A surface that mixes exposed hydrocarbon with carboxylates poses a chemical problem for any binder: covering the nonpolar groups is favorable, but stripping water from the charges beside them is costly. The site considered here, on the PqqA binding protein of Alphaproteobacteria, is a largely helical surface of this kind, and the binder is a nanobody.

Target sequence: MNTAAAPAARRRMRVSEASVPTLARGAKLRFDETRQRWVLLVPERVMAPDEIAVEILQLCDGKRTVADVIDLLVEKYTAPREEIGADVIAMLQDLAESGFLVEAKS

Starting nanobody: EVQLVESGGGLVQPGGSLRLSCAASGFLFSWYTMSWVRQAPGKGLEWIGRIDTFGDTEYNPSLQSLVTISRDNSKNTLYLQMNSLRAEDTATYYCARENMFDYSFDYWGQGTTVTVSS

Co-folded model of the target and the binder:
Amino acid sequence: MNTAAAPAARRRMRVSEASVPTLARGAKLRFDETRQRWVLLVPERVMAPDEIAVEILQLCDGKRTVADVIDLLVEKYTAPREEIGADVIAMLQDLAESGFLVEAKS
Amino acid sequence: EVQLVESGGGLVQPGGSLRLSCAASGFLFSWYTMSWVRQAPGKGLEWIGRIDTFGDTEYNPSLQSLVTISRDNSKNTLYLQMNSLRAEDTATYYCARENMFDYSFDYWGQGTTVTVSS
Repeated sequence: MNTAAAPAARRRMRVSEASVPTLARGAKLRFDETRQRWVLLVPERVMAPDEIAVEILQLCDGKRTVADVIDLLVEKYTAPREEIGADVIAMLQDLAESGFLVEAKS
Repeated sequence: EVQLVESGGGLVQPGGSLRLSCAASGFLFSWYTMSWVRQAPGKGLEWIGRIDTFGDTEYNPSLQSLVTISRDNSKNTLYLQMNSLRAEDTATYYCARENMFDYSFDYWGQGTTVTVSS
């Protein structure tokens, strides 16, 4: 007998290389002139993404696939594509789980 | 699999110096800000400092004259140099990877223990 209800199914984006990611409507990447750094404005708080995260988010324009993003990063960073891809997907999945990254609508 | 493994701990005399290492694997080390944190016996966690992806450091003001954090991205290794050690520096020392989007730590090592005793 099941004595606890299963959690509701998630409606968050599942990030894969085929995904076309963009920031959710309530999330905005903005340069904070006072602190001289990029911030991610989301409902109820301000997040401070690292420079790599900012670079990746700036590539997530709702037109590029995650595969396109990975390929661009491979041109810039010295690391195997598999490692770059795994870290990009993990980063984007974390943001999607928080509701701040979504699949672009065509 | 993300792994962080600290080493270099041990017994050291007061006034001595010690260098700790943290070997990172399973992620692109050069992409992450890394921190050192310590916990003295019976006490809470104390942040020591961090080093960002460009090598720039920030330290707990109470410790900044005693510690230096560095990284070697070619060896996937984070370092903590400690000088002029005192008994109160006795603690378990942890390396931690910072989340790219907030200031939380998403992965921790098992820790290495430093004992400062005469």

Residues are numbered sequentially along each chain, without an antibody numbering scheme. All structures are models, and every effect on binding is a prediction drawn from them, not a measurement.

At the outset, the nanobody meets the target through L28 and W31 in its first binding loop (CDR1), F54 in CDR2, and M100, F101 and Y103 in CDR3. Each step alters the working design, meaning the best sequence so far, and is compared with it.

## Step 1: Positions 31 and 101

The nanobody changes from W to E at position 31 and F to V at position 101. W31 lies against target I52, I56, Y77, I84, D87 and V88. F101 covers target M47, P49, A53, M91 and L95, and its backbone hydrogen-bonds to that of A48.

Computed binding goes down. The variant cannot be placed reliably, so the explanation is an inference: both nonpolar patches lose an aromatic partner, and glutamate may repel target D87.

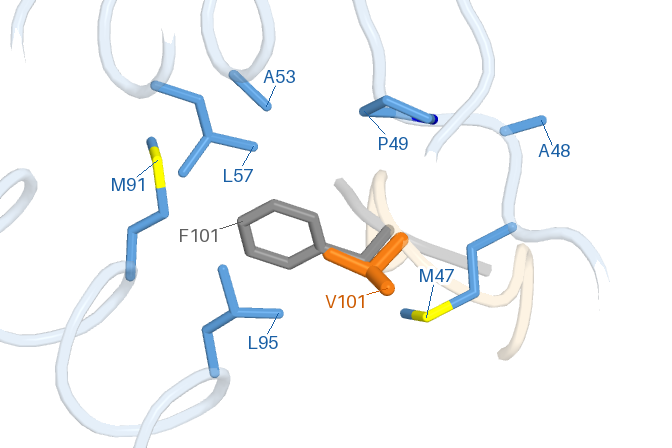
F to V at position 101, with the old side chain gray, the new one orange, and target residues including M47, M91 and L95 blue. Here and below, any dashes link polar atoms that lie close in one sampled model; the text goes by what most predictions agree on, which may be fewer bonds.

## Step 2: Positions 31 and 101 again

The same rings, each seated on its nonpolar patch, are replaced differently: W to V at position 31 and F to T at position 101.

Computed binding falls, and the new contacts are uncertain. No charge is introduced here, which suggests that lost bulk and nonpolar surface are costly in themselves.

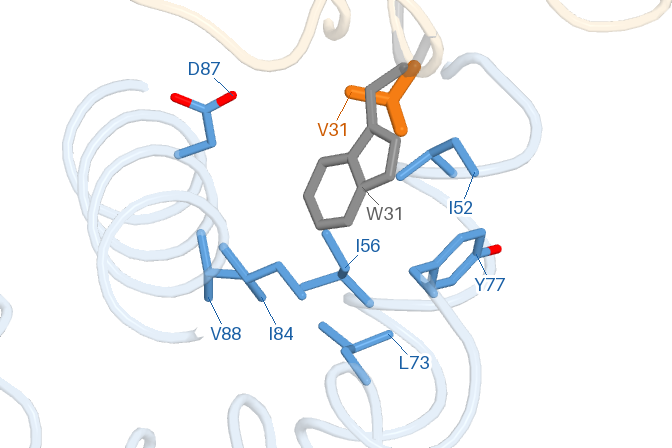
W to V at position 31, among target I52, I56, Y77 and I84.

## Step 3: Positions 31 and 102

W to L at position 31 replaces the ring beside target I52 and I84, while D to R at position 102 reverses a CDR3 charge that has no consistent partner on the target.

The pair lowers computed binding and yields no dependable structure. Leucine may be too small to stand in for the flat indole, although the charge reversal could also contribute.

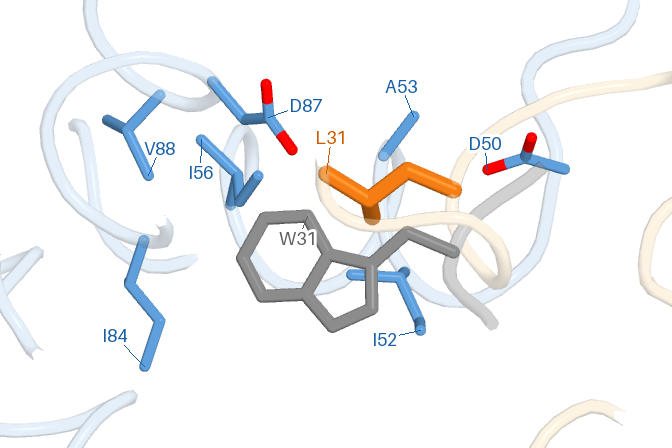
W to L at position 31, near target I52, I84 and V88.

## Step 4: Positions 28 and 100

The changes are L to K at position 28 and M to Y at position 100. L28 rests on target E83, I84 and D87, with a backbone hydrogen bond to D87. M100 touches target I52 and A53 and bonds backbone to backbone with D50.

Computed binding goes down, with the geometry unresolved. Lysine might suit the nearby acids but gives up leucine's branched nonpolar surface, and tyrosine may fit poorly where flexible methionine lies.

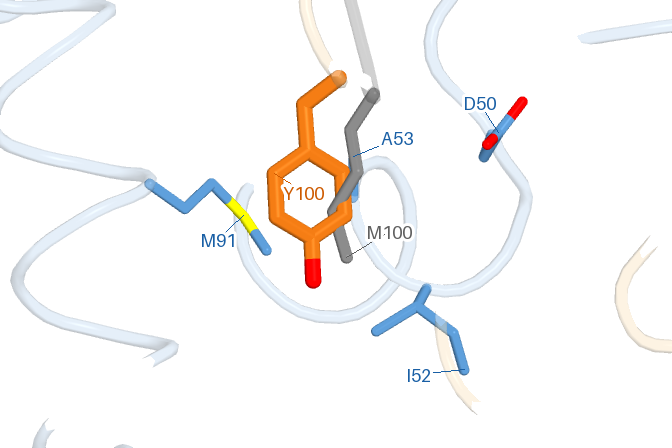
M to Y at position 100, beside target D50, I52, A53 and M91.

## Step 5: Positions 28 and 31

Within CDR1, L to R at position 28 accompanies W to S at position 31. Both original residues lean on target I84 and D87.

The result is a drop in computed binding. No trustworthy arrangement emerges, but serine probably leaves the tryptophan's space mostly empty, and any attraction between arginine and the target's acids appears insufficient to compensate.

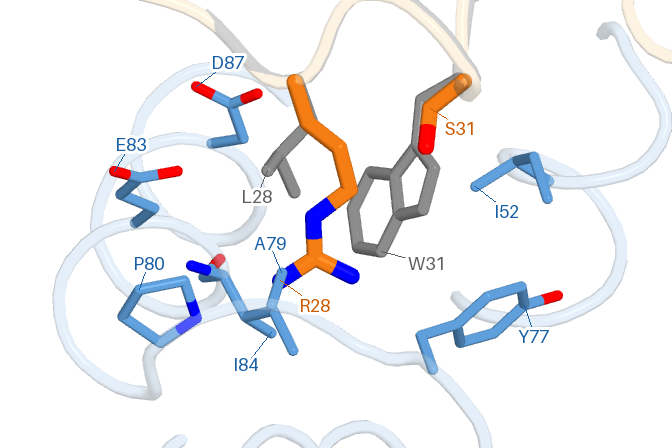
L to R at position 28 and W to S at position 31, with target Y77, E83, I84 and D87.

## Step 6: Positions 31 and 33

This step combines W to M at position 31 with T to Y at position 33, also in CDR1. W31 spans the patch around target I52, whereas T33 only grazes target D50.

Computed binding decreases, and the modelled contacts are too doubtful to read. Methionine is nonpolar but presumably lacks the breadth of an indole; the effect of tyrosine cannot be separated out.

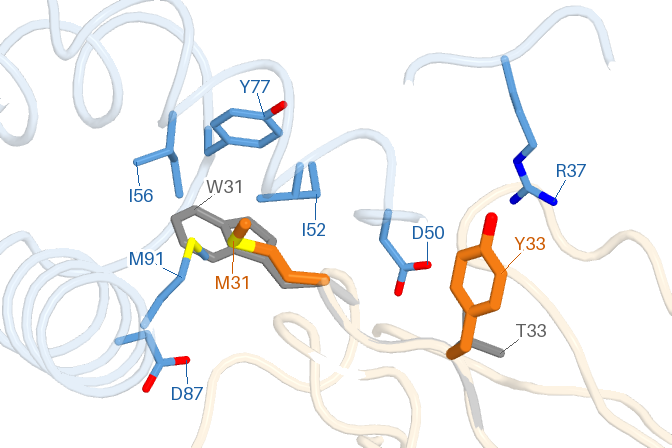
W to M at position 31 and T to Y at position 33, with target D50, I52 and Y77.

## Step 7: Positions 31 and 103

W to F at position 31 shrinks the ring facing target I52, Y77 and I84. Y to I at position 103 removes the ring resting on target A48.

Computed binding goes down, without a well-defined complex. Aromatic character alone may be insufficient at position 31, though disturbing the contact with target A48 is also a plausible cause.

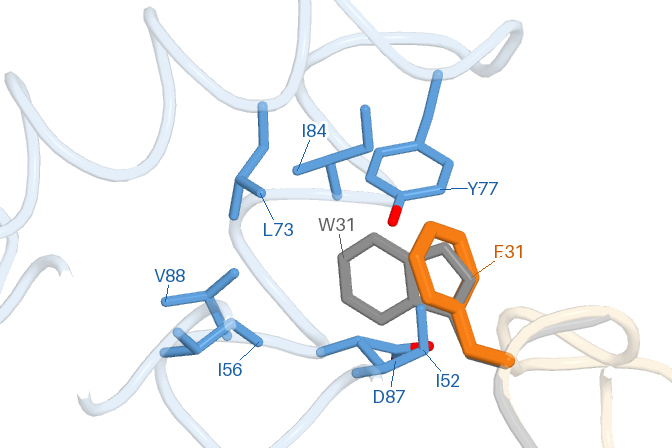
W to F at position 31, among target I52, L73, Y77 and I84.

## Step 8: Positions 101 and 103

CDR3 receives F to H at position 101 and Y to T at position 103. Together, the original rings cover target M47, A48 and P49, with F101 also reaching A53, M91 and L95 on the target.

These changes reduce computed binding and leave the nanobody's placement uncertain. Both replacements are smaller and more polar, and so probably suit this nonpolar stretch less well.

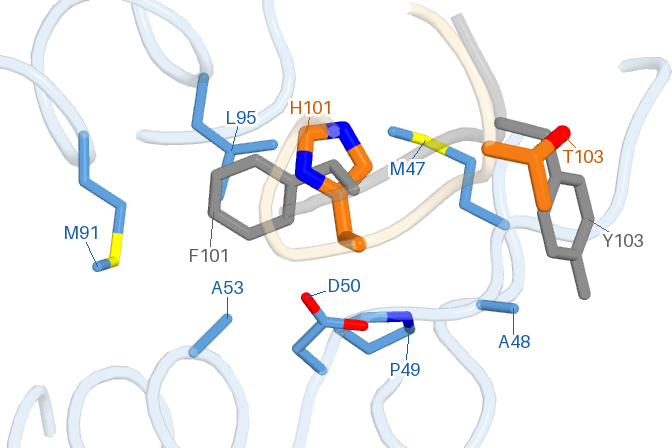
F to H at position 101 and Y to T at position 103, by target M47, A48, P49 and M91.

## Step 9: Another pairing at 31 and 101

W to I at position 31 and F to S at position 101 replace the rings that contact target I84 and M91, respectively.

Computed binding declines, so the starting sequence remains the working design. There is no credible structure to inspect, but lost aromatic packing would explain this result along with steps 1 and 2.

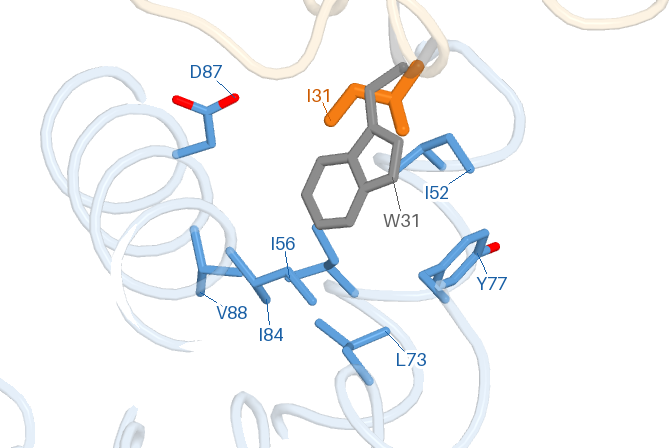
W to I at position 31, among target I52, I56, I84 and V88.

## Step 10: Positions 27 and 99

The changes are F to K at position 27 in CDR1 and N to R at position 99 in CDR3. F27 only brushes target D87, and N99 has similarly slight contact with target D94.

Computed binding goes up sharply, and both changes enter the working design. K27 lies along target A79, P80 and E83, with a backbone hydrogen bond to E83, while R99 forms a salt bridge with target D94. Positive charge probably complements this acidic border, although neither change can be credited alone.

Other contacts shift too. Nanobody Y32 gains a hydrogen bond to target D87, and nanobody D52 a salt bridge with target R37. Nanobody L28 reaches target A79 but loses its backbone bond to D87, and nanobody W31 loses touch with target I56.

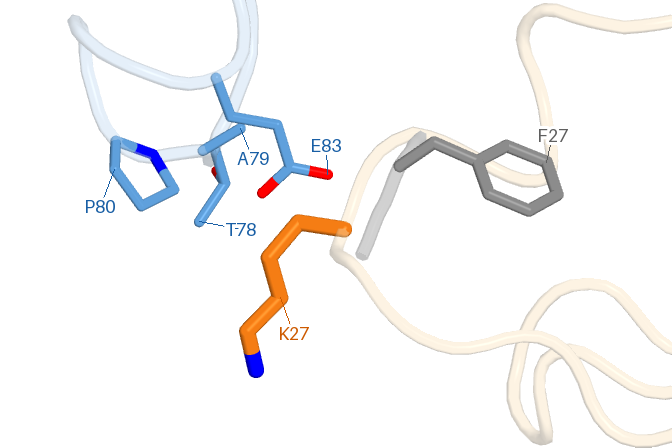
F to K at position 27, beside target T78, A79, P80 and E83.

## Step 11: Positions 28 and 99

L to N at position 28 is paired with R to Y at position 99. L28 now contacts target A79, E83, I84 and D87, and R99 pairs with target D94.

Computed binding falls steeply, and no reliable contacts can be assigned. Tyrosine cannot form the salt bridge and asparagine offers little nonpolar surface, so either loss could be responsible.

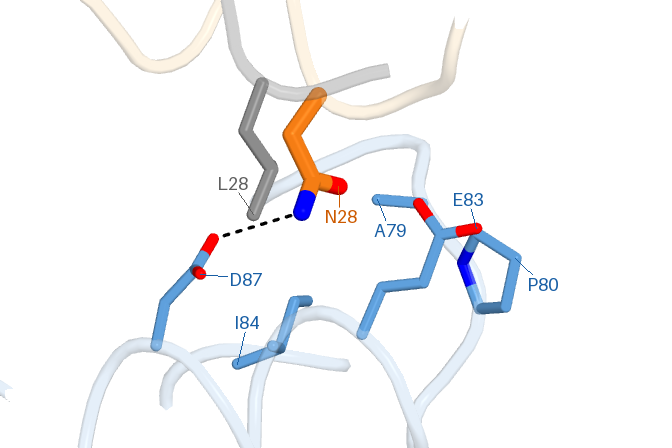
L to N at position 28, near target A79, E83, I84 and D87.

## Step 12: Positions 100 and 101

Next come M to D at position 100 and F to Y at position 101. In the working design, M100 touches target I52, A53 and M91 and bonds to the D50 backbone, while F101 covers target M47, P49, M91 and L95.

A large drop in computed binding follows, with the complex poorly defined. Aspartate would bring negative charge close to target D50, and the tyrosine hydroxyl may be buried without a partner.

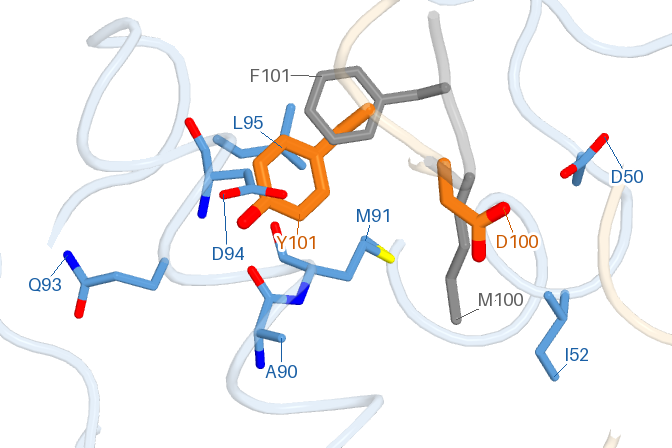
M to D at position 100 and F to Y at position 101, with target D50, I52, M91 and L95.

## Step 13: Positions 31 and 100

The changes are W to F at position 31 and M to F at position 100. W31 currently meets target I52, Y77, I84 and D87, and M100 shares the contact with target I52.

Computed binding goes down markedly, and the model settles on no convincing arrangement. Because both positions stay hydrophobic, side-chain shape seems to matter at one or both.

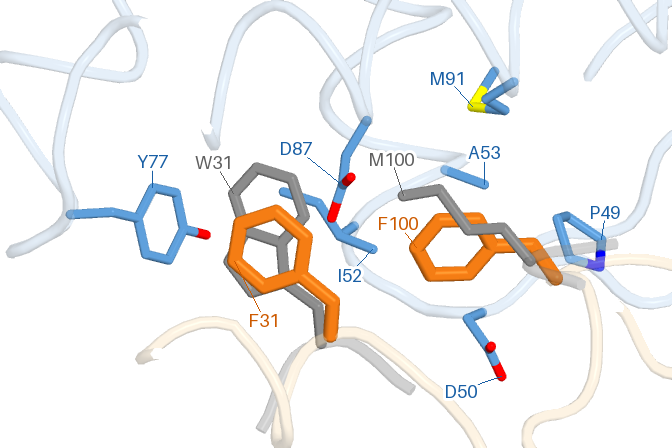
W to F at position 31 and M to F at position 100, with target I52, A53, Y77 and M91.

## Step 14: Positions 31 and 54

W to F at position 31, beside target I52 and Y77, now accompanies F to E at position 54, where the CDR2 ring rests against target E51.

Computed binding is far lower, and the new contacts remain unknown. Glutamate may repel target E51. Phenylalanine at position 31 has also fared poorly with every partner change, which implicates it without isolating it.

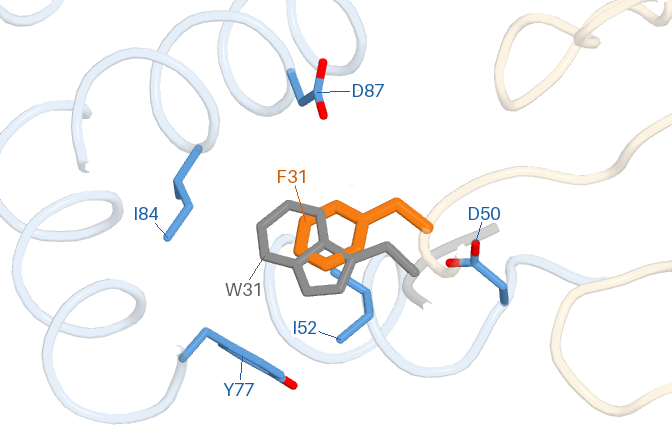
W to F at position 31, near target I52, Y77, I84 and D87.

## Step 15: Positions 97 and 100

CDR3 takes R to Y at position 97 and M to Y at position 100. R97 makes only glancing contact with target D87, whereas M100 sits against target I52, A53 and M91.

Computed binding drops heavily, leaving no secure geometry. As in steps 4 and 13, a rigid ring may be awkward at position 100; removing a positive charge near target D87 could add to the cost.

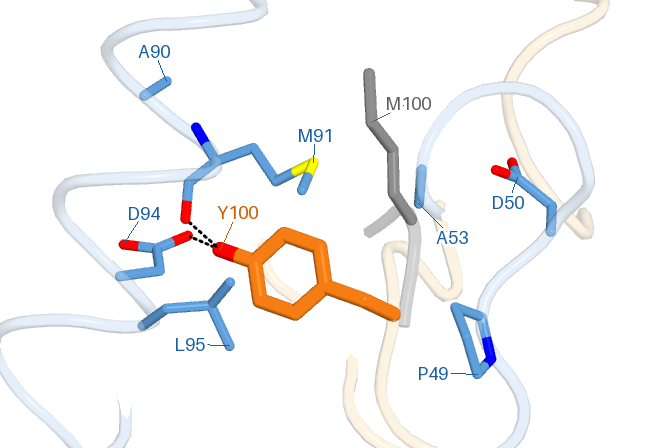
M to Y at position 100, near target P49, D50, A53 and M91.

## Step 16: Positions 26 and 32

In CDR1, G to P at position 26 joins Y to R at position 32. G26 just reaches target E83, and Y32 hydrogen-bonds to target D87.

Computed binding goes up, and both changes are kept. R32 forms a salt bridge with target D87, while P26 still only skims target E83. Nanobody S30 gains packing and a hydrogen bond with target E83, and nanobody W31 reaches target L73, but nanobody K27 loses its contacts with target A79, P80 and E83. The new charge pair is a plausible cause, though proline may also help by stiffening the loop.

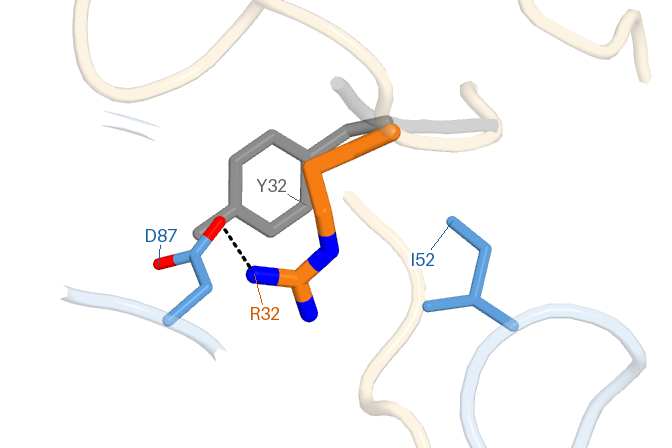
Y to R at position 32, with target I52 and D87.

## What the site favors

The best design overall carries P26, K27, R32 and R99. Its computed binding is far above that of the start, and its interface is predicted with moderate confidence.

Final nanobody: EVQLVESGGGLVQPGGSLRLSCAASPKLFSWRTMSWVRQAPGKGLEWIGRIDTFGDTEYNPSLQSLVTISRDNSKNTLYLQMNSLRAEDTATYYCARERMFDYSFDYWGQGTTVTVSS

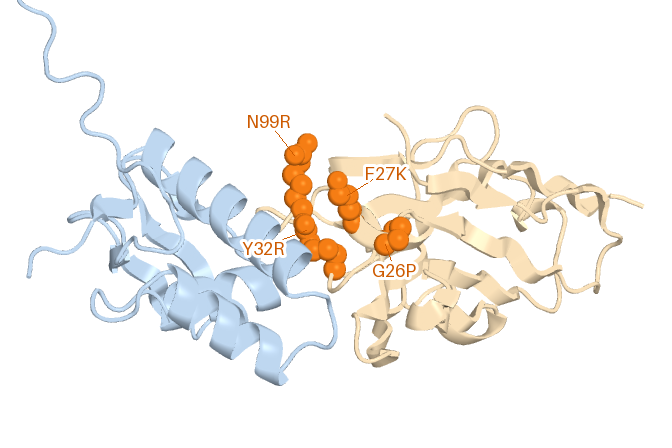
The whole final complex, with the target pale blue, the nanobody pale orange, and side chains that differ from the start as orange spheres.

The predictions favor a nonpolar center built from nanobody W31, M100 and F101. In the final model, the broad indole of W31 covers target I52, L73, Y77, A79, I84 and V88 and hydrogen-bonds to D87. Flexible M100 fits against target I52, I56 and M91, and the plain ring of F101 against target M47, P49, A53, M91 and L95. The CDR3 backbone bonds to target D50 and A48 through positions 100 and 102. On the flanks, nanobody F54 meets target K76 and Y77, and nanobody Y103 meets target A48.

Around this center, the predictions favor positive or hydrogen-bonding groups facing the acids, notably R32 opposite target D87 and S30 opposite target E83. Basic residues at positions 27 and 99 are favored as a pair, although neither features among the final model's main contacts.

The models argue against shrinking position 31, placing a ring or an acid at 100, making 28 or 101 polar, and adding carboxylates beside the target's own. Because every change is made alongside another, these preferences rest on recurring patterns rather than isolated effects. Together they point to a binder with closely fitted hydrophobic side chains at the center and positive charge along the acidic border.